# Reading the Interface of a Minibinder for a MaoC-like Domain-Containing Protein

The target is a MaoC-like domain-containing protein from Bacillaceae.

Target sequence: MCVRISRTLTITEEKIKQYAFLSGDFNQIHLDQKEAERYKFKEPIAHGMLTMGLTLEIASSFTEKGMRISTYEMQFIKPIFQNDLIYIVAKKKKQDYGSIYLEITGRKQNELVVRGELALERLSSIHFNNATKESGM

Starting minibinder, the first baseline: MDEDLREAFERFADEDDDEDIRIERLKDEDGDEYGYVRINFRALNAAVAEMNGYTDEELSRLTSDLALEVLLVALSKAINRFYRRDYGLPI

In silico complex, binder last:
Amino acid sequence: MCVRISRTLTITEEKIKQYAFLSGDFNQIHLDQKEAERYKFKEPIAHGMLTMGLTLEIASSFTEKGMRISTYEMQFIKPIFQNDLIYIVAKKKKQDYGSIYLEITGRKQNELVVRGELALERLSSIHFNNATKESGM
Amino acid sequence: MDEDLREAFERFADEDDDEDIRIERLKDEDGDEYGYVRINFRALNAAVAEMNGYTDEELSRLTSDLALEVLLVALSKAINRFYRRDYGLPI
Repeated sequence: MCVRISRTLTITEEKIKQYAFLSGDFNQIHLDQKEAERYKFKEPIAHGMLTMGLTLEIASSFTEKGMRISTYEMQFIKPIFQNDLIYIVAKKKKQDYGSIYLEITGRKQNELVVRGELALERLSSIHFNNATKESGM
Repeated sequence: MDEDLREAFERFADEDDDEDIRIERLKDEDGDEYGYVRINFRALNAAVAEMNGYTDEELSRLTSDLALEVLLVALSKAINRFYRRDYGLPI
């Protein structure tokens, strides 16, 4: 089965400020122009964790069908500036009994800025795995 | 938020088990550094699965976009409490 999901993502200054307030991550590289410039960025950069959170929208079709996230990882290859337009693509990497693994890429103007993996599993698979170590699932 | 769900979420957020959340600075094959984050939801999922009075559909909706944003906020608070942020990483 071929699975491909695409989304566009824009991380606005308002989302960055809301995330800083909710998370307690007030590192000024995300919020202050002069601090960003000290690190040679042209403007404040988005929190990596905010990017991970917003990208997770791609999972909605799976969670609506009774799956849940088991692991989620991301490489932050290049900074994402506020209001950058990021093209997110998720494709099936592999599928095991009760689990599916998606490879995620995010590109800005065809340049790779993030890469990740999302693993999802069915609720019954989790309960079944926790309850027994026997073969024959 | 239901009280049982709130308790499970707060327990996860206060957990000091570093194996659920990894934050690293790594190098690619050209020697350029990049940030890396990995989150393992198994402990939280197991706690949610033990909650009584919820359908499988209701438990699945806890991983909706809104619920997941709240979960990631709690994970960020756990990270800030237990991990030092590396200089210069955009995380």

Every structure and every effect described here comes from a structure prediction model; nobody has measured binding.

## 1. Asn40→Gln

The first variant carries a single edit, Asn40→Gln, near the end of the binder's second strand. It is computed to be neutral, so the baseline keeps Asn40. In the baseline, Asn40 rests against the target's Thr71. Gln40 makes only slight contact with Thr71 and its neighbor Ser70. Both side chains are uncharged and polar, and they differ by one carbon in length, which probably explains why the exchange matters so little.

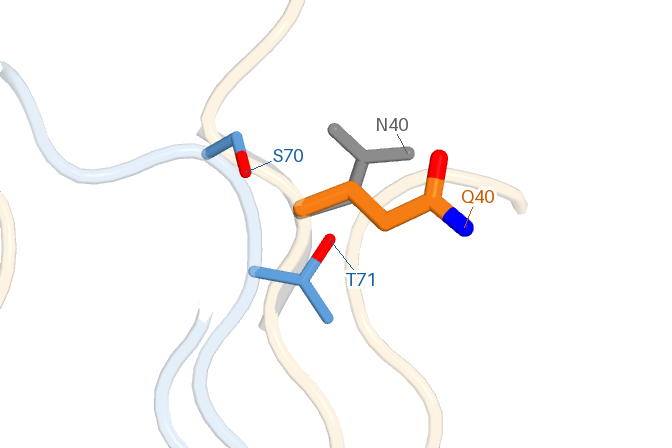
Asn40→Gln beside the target's Ser70 and Thr71, with the old side chain in gray, the new one in orange and the target's residues in blue. In every panel, a dashed line is a polar contact in that particular model; the description keeps to bonds found in a majority of the models.

## 2. Tyr34→Leu and Tyr36→Thr

Two edits on the binder's second strand come together here: Tyr34→Leu and Tyr36→Thr. The pair is computed to be strongly unfavorable, and the baseline is unchanged. Before the edits, Tyr34 lies against the target's Gln75, while Tyr36 touches Glu73 and hydrogen-bonds to it. Afterwards the model can't place either new residue reliably against the target. Leucine has no group to hydrogen-bond with, and threonine is much shorter than tyrosine, so lost reach and polarity are a likely cause. The variant can't say which edit does more harm.

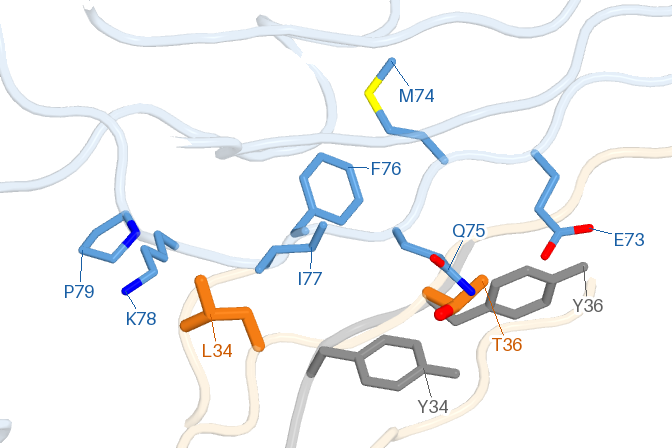
Tyr34→Leu and Tyr36→Thr, drawn with target residues Glu73 to Pro79.

## 3. Asn40→Phe and Ile91→Arg

This variant joins Asn40→Phe, on the second strand, to Ile91→Arg, at the binder's C-terminal end. Together they are computed to be strongly unfavorable, so neither is kept. Phe40 still rests on the target's Thr71, as Asn40 does. At the other site, Ile91 packs against the target's Phe76; Arg91 instead hydrogen-bonds to the backbone of Phe76 and Ile77 and lies against Ile77. The whole binder also moves on the target. One plausible reason is that a charged side chain replaces a greasy one next to an aromatic ring, though the share belonging to Phe40 remains unknown.

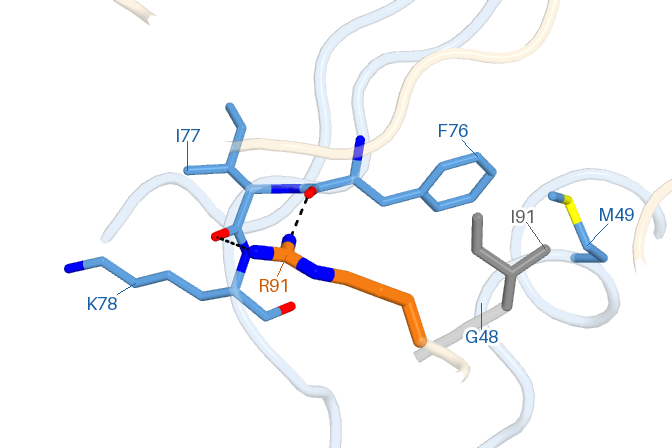
Ile91→Arg with the target's Gly48, Met49, Phe76, Ile77 and Lys78.

## 4. Tyr36→Pro and Ile91→Val

Here Tyr36→Pro, in the middle of the second strand, is paired with Ile91→Val at the C-terminal end. The combination is computed to be strongly unfavorable, and the baseline stands. Tyr36 loses its hydrogen bond and its contact with the target's Glu73, and Ile91 loses its place on Phe76; the model settles on no dependable position for either replacement. Valine is only slightly smaller than isoleucine, whereas proline is a poor fit for most strands. That makes proline the likelier culprit, but the two edits are not separated.

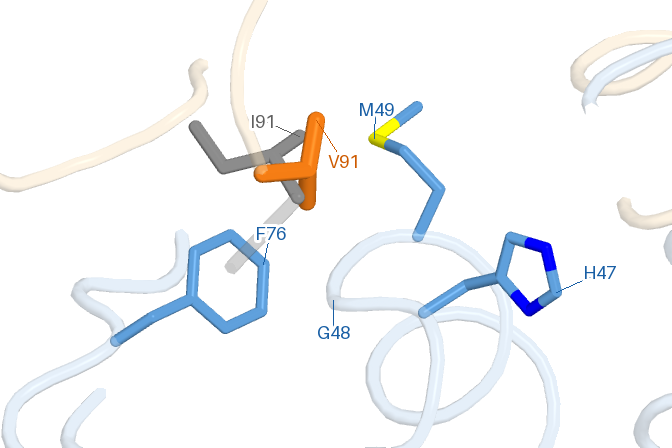
Ile91→Val with the target's His47, Gly48, Met49 and Phe76.

## 5. Phe41→Ser

A single edit, Phe41→Ser, falls in the loop just after the second strand. It is computed to be unfavorable, and the binder's Phe41 stays. That phenylalanine covers the target's Ile69 and Ser70 and pairs with Ser70 backbone to backbone. Ser41 keeps the backbone pairing and touches Ser70, but its contact with Ile69 is gone. The binder shifts, with Leu72 reaching the target's Met52 and Val73 reaching Tyr19, while Asp56 leaves Leu123. The small, polar serine probably gives up hydrophobic cover that the new contacts don't repay.

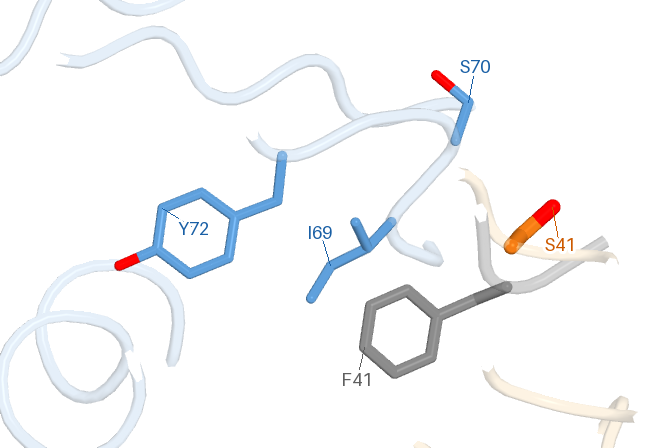
Phe41→Ser with the target's Ile69, Ser70 and Tyr72.

## 6. Asp56→Ala

Asp56→Ala sits near the start of the binder's third helix. The model finds it neutral, and Asp56 remains in the baseline. Asp56 touches the target's Leu123, and Ala56 has no lasting contact. Elsewhere, the binder's Ser60 gains a hydrogen bond to the backbone of the target's Thr63, and Leu72 meets Tyr19 and Leu22. A charged side chain against a leucine is a weak match, so losing it plausibly costs little.

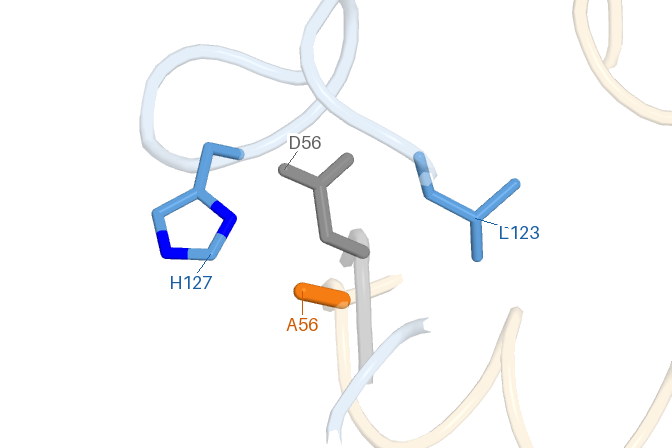
Asp56→Ala with the target's Leu123 and His127.

## 7. Tyr36→Met and Ile91→Tyr

Both positions in this variant have been edited before: Tyr36→Met on the second strand and Ile91→Tyr at the C-terminal end. As a pair they are computed to be neutral, so the baseline keeps Tyr36 and Ile91. Met36 gives up the hydrogen bond to the target's Glu73 but still lies on that residue and also touches Gln75. Tyr91 stays on Phe76, as Ile91 does. Both new side chains are long enough to hold their neighbors, which may be why the pair is tolerated. Because the edits arrive together, a small gain from one could hide a small loss from the other.

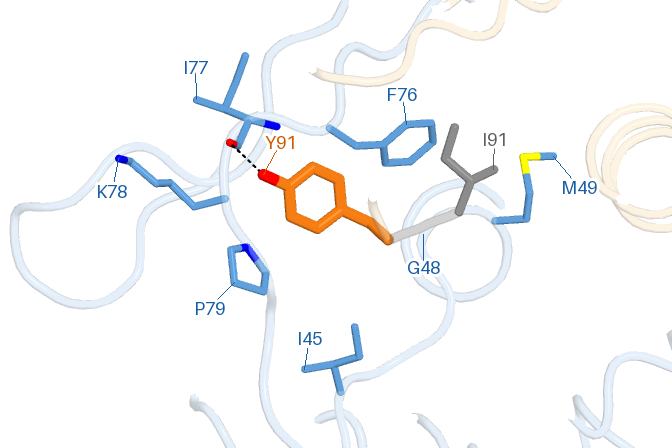
Ile91→Tyr with the target's Ile45, Gly48, Met49 and Phe76 to Pro79.

## 8. Leu59→Pro

Leu59→Pro is an edit within the third helix. It comes out computed as neutral, and the baseline doesn't change. Leu59 makes only marginal contact with the target's Leu123, and Pro59 makes none that lasts. Asp56 also lets go of Leu123, while Leu71 gains contact with Leu56 and Ser76 with Ser23. Proline usually disturbs a helix, so this tolerance is surprising, and the contacts don't account for it. It is no general license to put proline in helices.

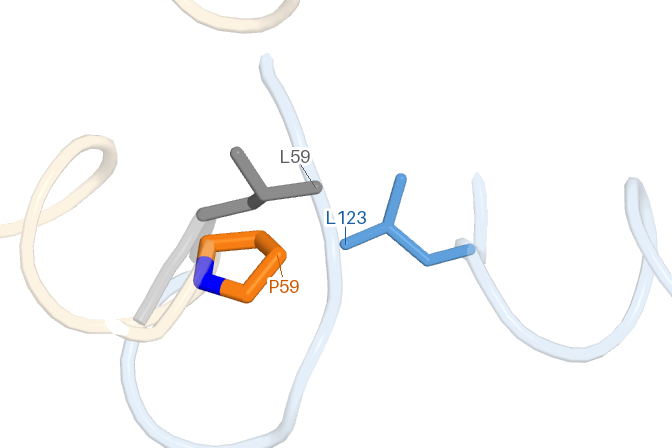
Leu59→Pro with the target's Leu123.

## 9. Gly35→Arg

Gly35→Arg places a large side chain on the binder's second strand. This variant is computed to be unfavorable, and Gly35 is retained. Gly35 pairs with the target's Phe76 through the backbone. Arg35 keeps that pairing and adds side-chain contact with Phe76, yet the binder moves on the target. New contacts appear on the third helix: Ser60 on Leu123, Ser76 on Tyr19 and Asn80 on Asp25. Arginine's bulk is the probable difficulty where the baseline has no side chain at all.

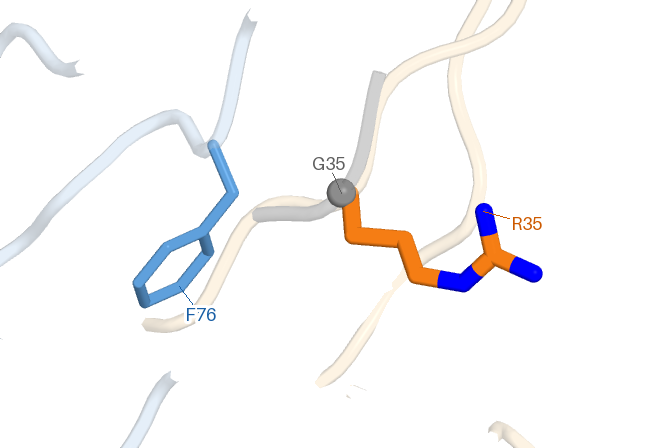
Gly35→Arg with the target's Phe76.

## 10. Arg85→Asn

Toward the end of the third helix, the edit is Arg85→Asn. The result is computed to be neutral, and Arg85 stays. Arg85 forms a salt bridge with the target's Asp25, whereas the shorter, uncharged Asn85 has no stable contact with the target. An attraction between opposite charges disappears, then, without a computed penalty. Perhaps this salt bridge adds little in the first place, as can happen when charged groups are also well served by water.

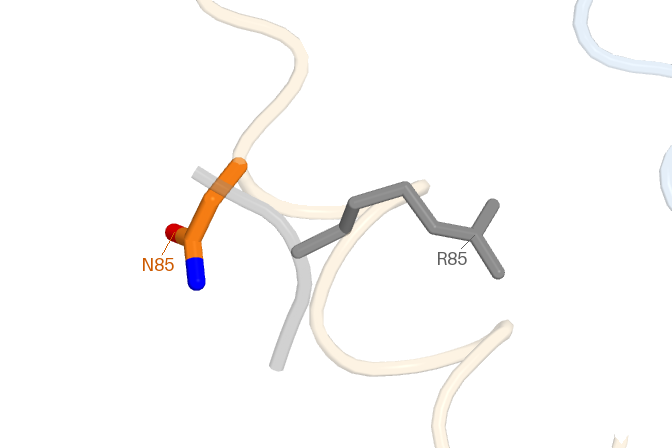
Arg85→Asn, with the old binder laid onto the new pose and no target residue close enough to be drawn.

## 11. Lys77→Thr

Lys77→Thr changes another position on the third helix. It is computed to be unfavorable, so the lysine remains. Lys77 lies against the target's Ser23, and Thr77 has no settled contact there. Threonine is much shorter, so it probably can't span the same gap. No other change in contacts is seen that would offer a second explanation.

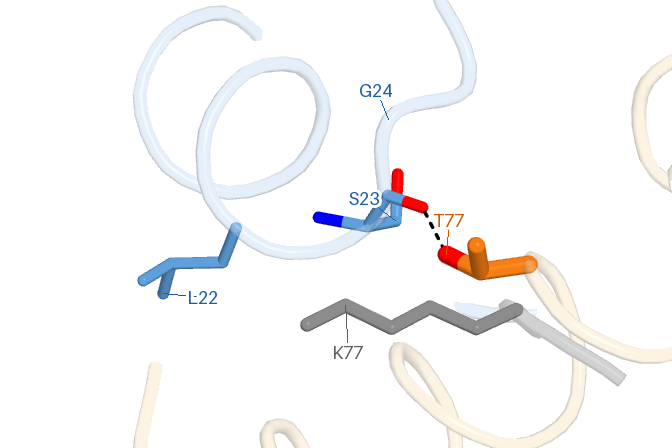
Lys77→Thr with the target's Leu22, Ser23 and Gly24.

## 12. Gly35→Asp and Tyr36→Arg

Neighboring residues on the second strand change together: Gly35→Asp and Tyr36→Arg. The double edit is computed to be neutral, and the baseline remains as before. Asp35 preserves the backbone pairing with the target's Phe76. Arg36 no longer has the tyrosine's hydrogen bond to Glu73, but it touches both Glu73 and Gln75. At the C-terminal end, Leu89 gains contact with Tyr39, and Ile91 pairs with Gly48 through the backbone. Arginine is long and opposite in charge to Glu73, which may help it stand in for tyrosine. How Asp35 would fare alone is not shown.

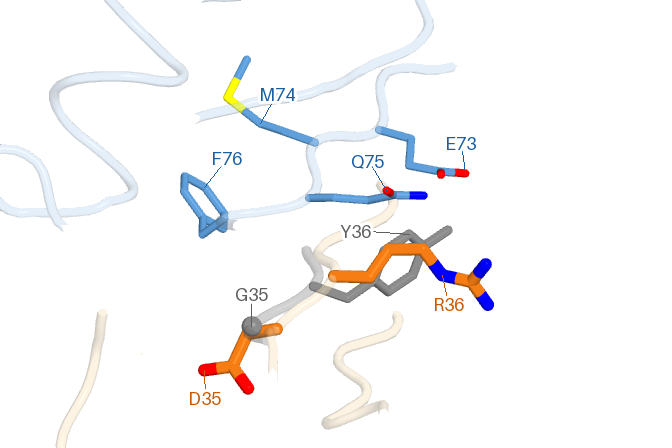
Gly35→Asp and Tyr36→Arg with the target's Glu73, Met74, Gln75 and Phe76.

## 13. Leu68→Ile and Leu75→Gly

Two edits fall on the third helix: Leu68→Ile and Leu75→Gly. Together they are computed to be favorable, and both are carried forward in a new baseline. Ile68 stays against the target's Leu56, just as Leu68 does. Leu75 has no steady contact to lose, and Gly75 comes only marginally close to Met49. Around them, Leu71 gains a hydrogen bond from its own backbone to Tyr19, Leu72 also meets Tyr19, and Ser76 touches Ser23. A smaller residue at 75 may let the helix sit more comfortably, but the variant doesn't reveal which edit matters.

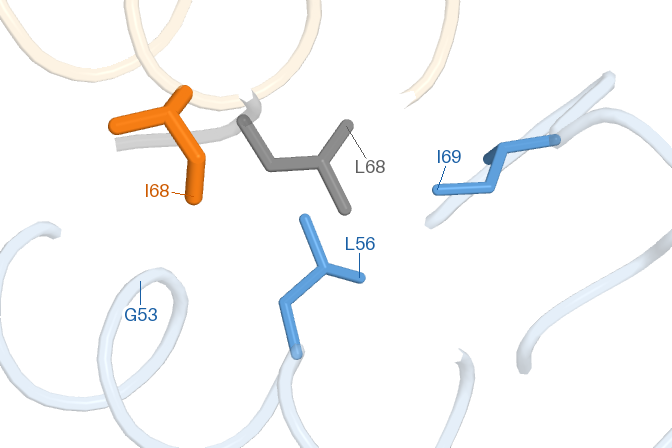
Leu68→Ile with the target's Gly53, Leu56 and Ile69.

## 14. Ser60→Asp

The next edit, made on the new baseline, is Ser60→Asp in the third helix. It is computed to be unfavorable, and Ser60 stays. In this baseline Ser60 hydrogen-bonds to the backbone of the target's Met67. Asp60 gives that up for a salt bridge with Arg68 and contact with Leu123. Meanwhile the binder's Asn45 loses both its contact with Arg68 and its hydrogen bond to the backbone of Ile69, and Ser76 leaves Ser23. Arg42 picks up a salt bridge with Glu121 and a backbone pairing with Ser70, and the binder's Phe41 meets Tyr72. The added charge probably earns less than the displaced contacts cost.

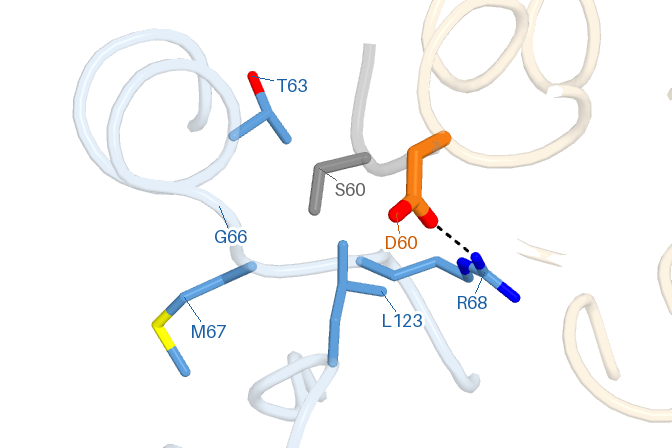
Ser60→Asp with the target's Thr63, Gly66, Met67, Arg68 and Leu123.

## 15. Ser60→Asp and Ile91→Tyr

Ser60→Asp returns, this time with Ile91→Tyr at the C-terminal end. The pair is computed to be unfavorable, and neither edit enters the baseline. Asp60 again trades its hydrogen bond to Met67's backbone for a salt bridge with the target's Arg68, and Asn45 again loses its bond to Ile69's backbone. Tyr91 stays on Phe76, but nearby Leu89 leaves the target's Tyr39 and Phe41. Since Ser60→Asp is unfavorable by itself, it is a likely source of the loss; Tyr91 doesn't visibly rescue it.

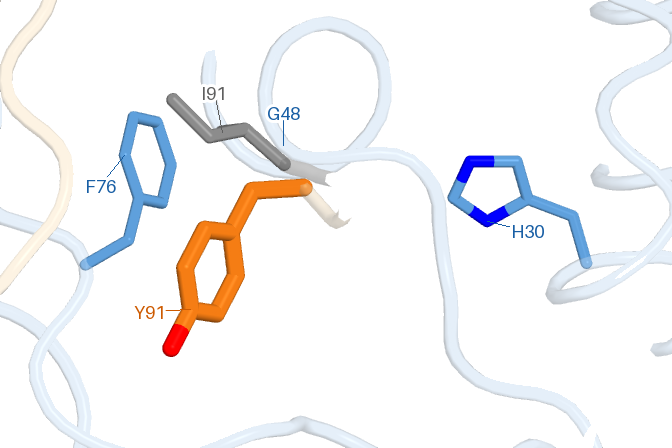
Ile91→Tyr with the target's His30, Gly48 and Phe76.

## 16. Tyr34→Arg and Phe41→Met

This variant edits both ends of the strand region, with Tyr34→Arg and Phe41→Met. It is computed to be strongly unfavorable, and the baseline holds. Arg34 touches the target's Gln75 and Ile77 and hydrogen-bonds to Gln75. Met41 keeps the contacts with Ile69 and Ser70 and the backbone pairing, and adds Thr71. Locally, then, little seems lost. Yet the binder shifts, and Asn45 and Ser60 lose their hydrogen bonds to the target's backbone. Both edits remove an aromatic ring, which may matter, but the contacts don't settle the question.

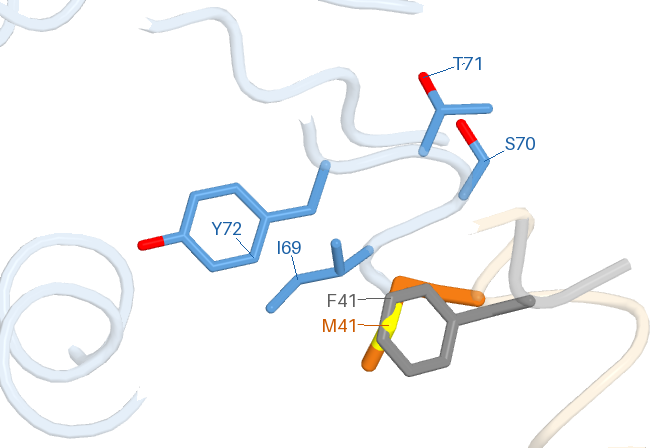
Phe41→Met with the target's Ile69, Ser70, Thr71 and Tyr72.

## 17. Val37→Met and Asn80→Leu

Val37→Met, at the center of the second strand, is combined with Asn80→Leu, late in the third helix. The two are computed to be strongly unfavorable, and both are dropped. Met37 retains contact with the target's Met49, Met52 and Phe76, along with the backbone pairing to Met74. Asn80 is only marginally close to Gly24, and Leu80 finds no stable partner. Still, the binder moves, and its C-terminal end suffers: Leu89 leaves Tyr39 and Phe41, and Pro90 leaves Asn27. The longer methionine may crowd a tightly filled spot, though Leu80 could share the blame.

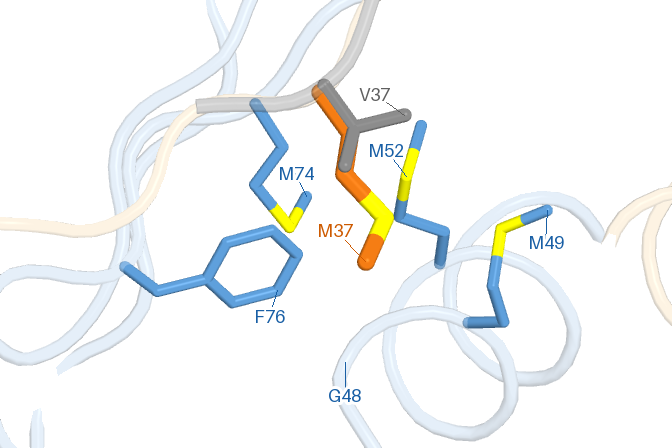
Val37→Met with the target's Gly48, Met49, Met52, Met74 and Phe76.

## 18. Ser76→Gly

Ser76→Gly lies on the third helix, beside the earlier edit at 75. It is computed to be favorable and joins the baseline. Ser76 hydrogen-bonds to the target's Tyr19 and touches Ser23; Gly76 keeps only a faint contact with Ser23. In exchange, Leu72 reaches Leu22, Ile79 reaches Asp25, and Ile23, on the binder's first strand, reaches Met49. The smaller residue may allow a closer fit nearby, which would outweigh one lost hydrogen bond.

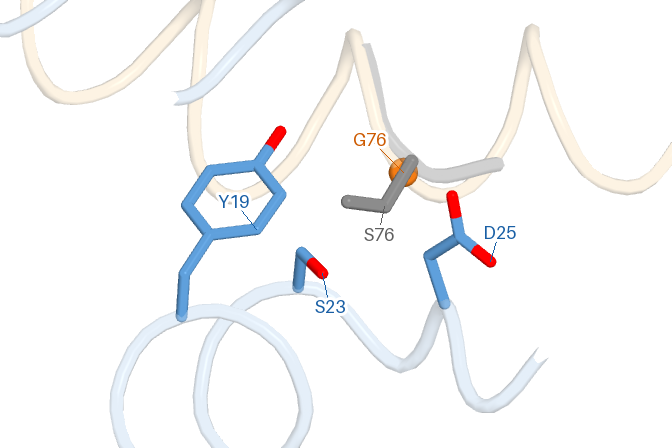
Ser76→Gly with the target's Tyr19, Ser23 and Asp25.

## The best design

The last baseline is the best design overall. It carries Leu68→Ile, Leu75→Gly and Ser76→Gly, and relative to the starting design it is computed to be strongly favorable.

Final binder sequence: MDEDLREAFERFADEDDDEDIRIERLKDEDGDEYGYVRINFRALNAAVAEMNGYTDEELSRLTSDLAIEVLLVAGGKAINRFYRRDYGLPI

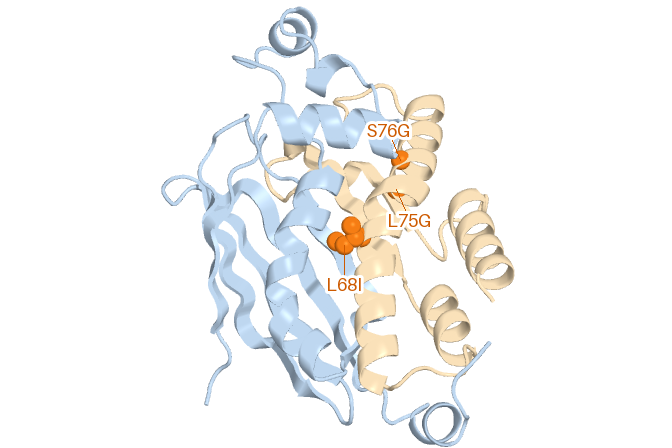
The whole final complex, with the target in pale blue, the binder in pale orange and the side chains that differ from the start as orange spheres.

## What this target wants from a binder

The predictions favor a binder strand laid along the target's strand from Ile69 to Phe76, held by backbone pairing at binder positions 35, 37, 39 and 41. Along it, position 36 favors a long side chain that reaches Glu73: tyrosine serves, and methionine and arginine are tolerated in paired edits, while variants with threonine or proline there do badly. Position 35 favors staying small, since arginine alone is unfavorable. Valine suits position 37 among the target's Met49, Met52 and Phe76. Position 41 favors a large hydrophobic side chain over serine; methionine's merit there is unresolved. Tyrosine at 34 is best left alone, although both of its replacements were tested alongside other edits. Position 40 accepts either asparagine or glutamine.

On the third helix, the predictions favor leucines at 71 and 72 facing Tyr19, Leu22, Met49 and Met52, with glycine at 76 and, less certainly, at 75. Serine at 60 is preferred to aspartate, and lysine at 77 to threonine. Positions 56, 59 and 85 tolerate the edits tried, so they offer room for other needs.

At the C-terminal end, Leu89, Pro90 and Ile91 cover a largely hydrophobic patch that includes Ile29, Tyr39, Phe41 and Phe76. Isoleucine suits 91, tyrosine can keep the same contact, and arginine is a doubtful choice.

The broad caution is to avoid bulk where the strand is tight, short side chains where reach is needed, and new charges that disturb existing hydrogen bonds. A new contact is no proof of a better design: several unfavorable variants gain salt bridges or hydrogen bonds while the rest of the interface shifts.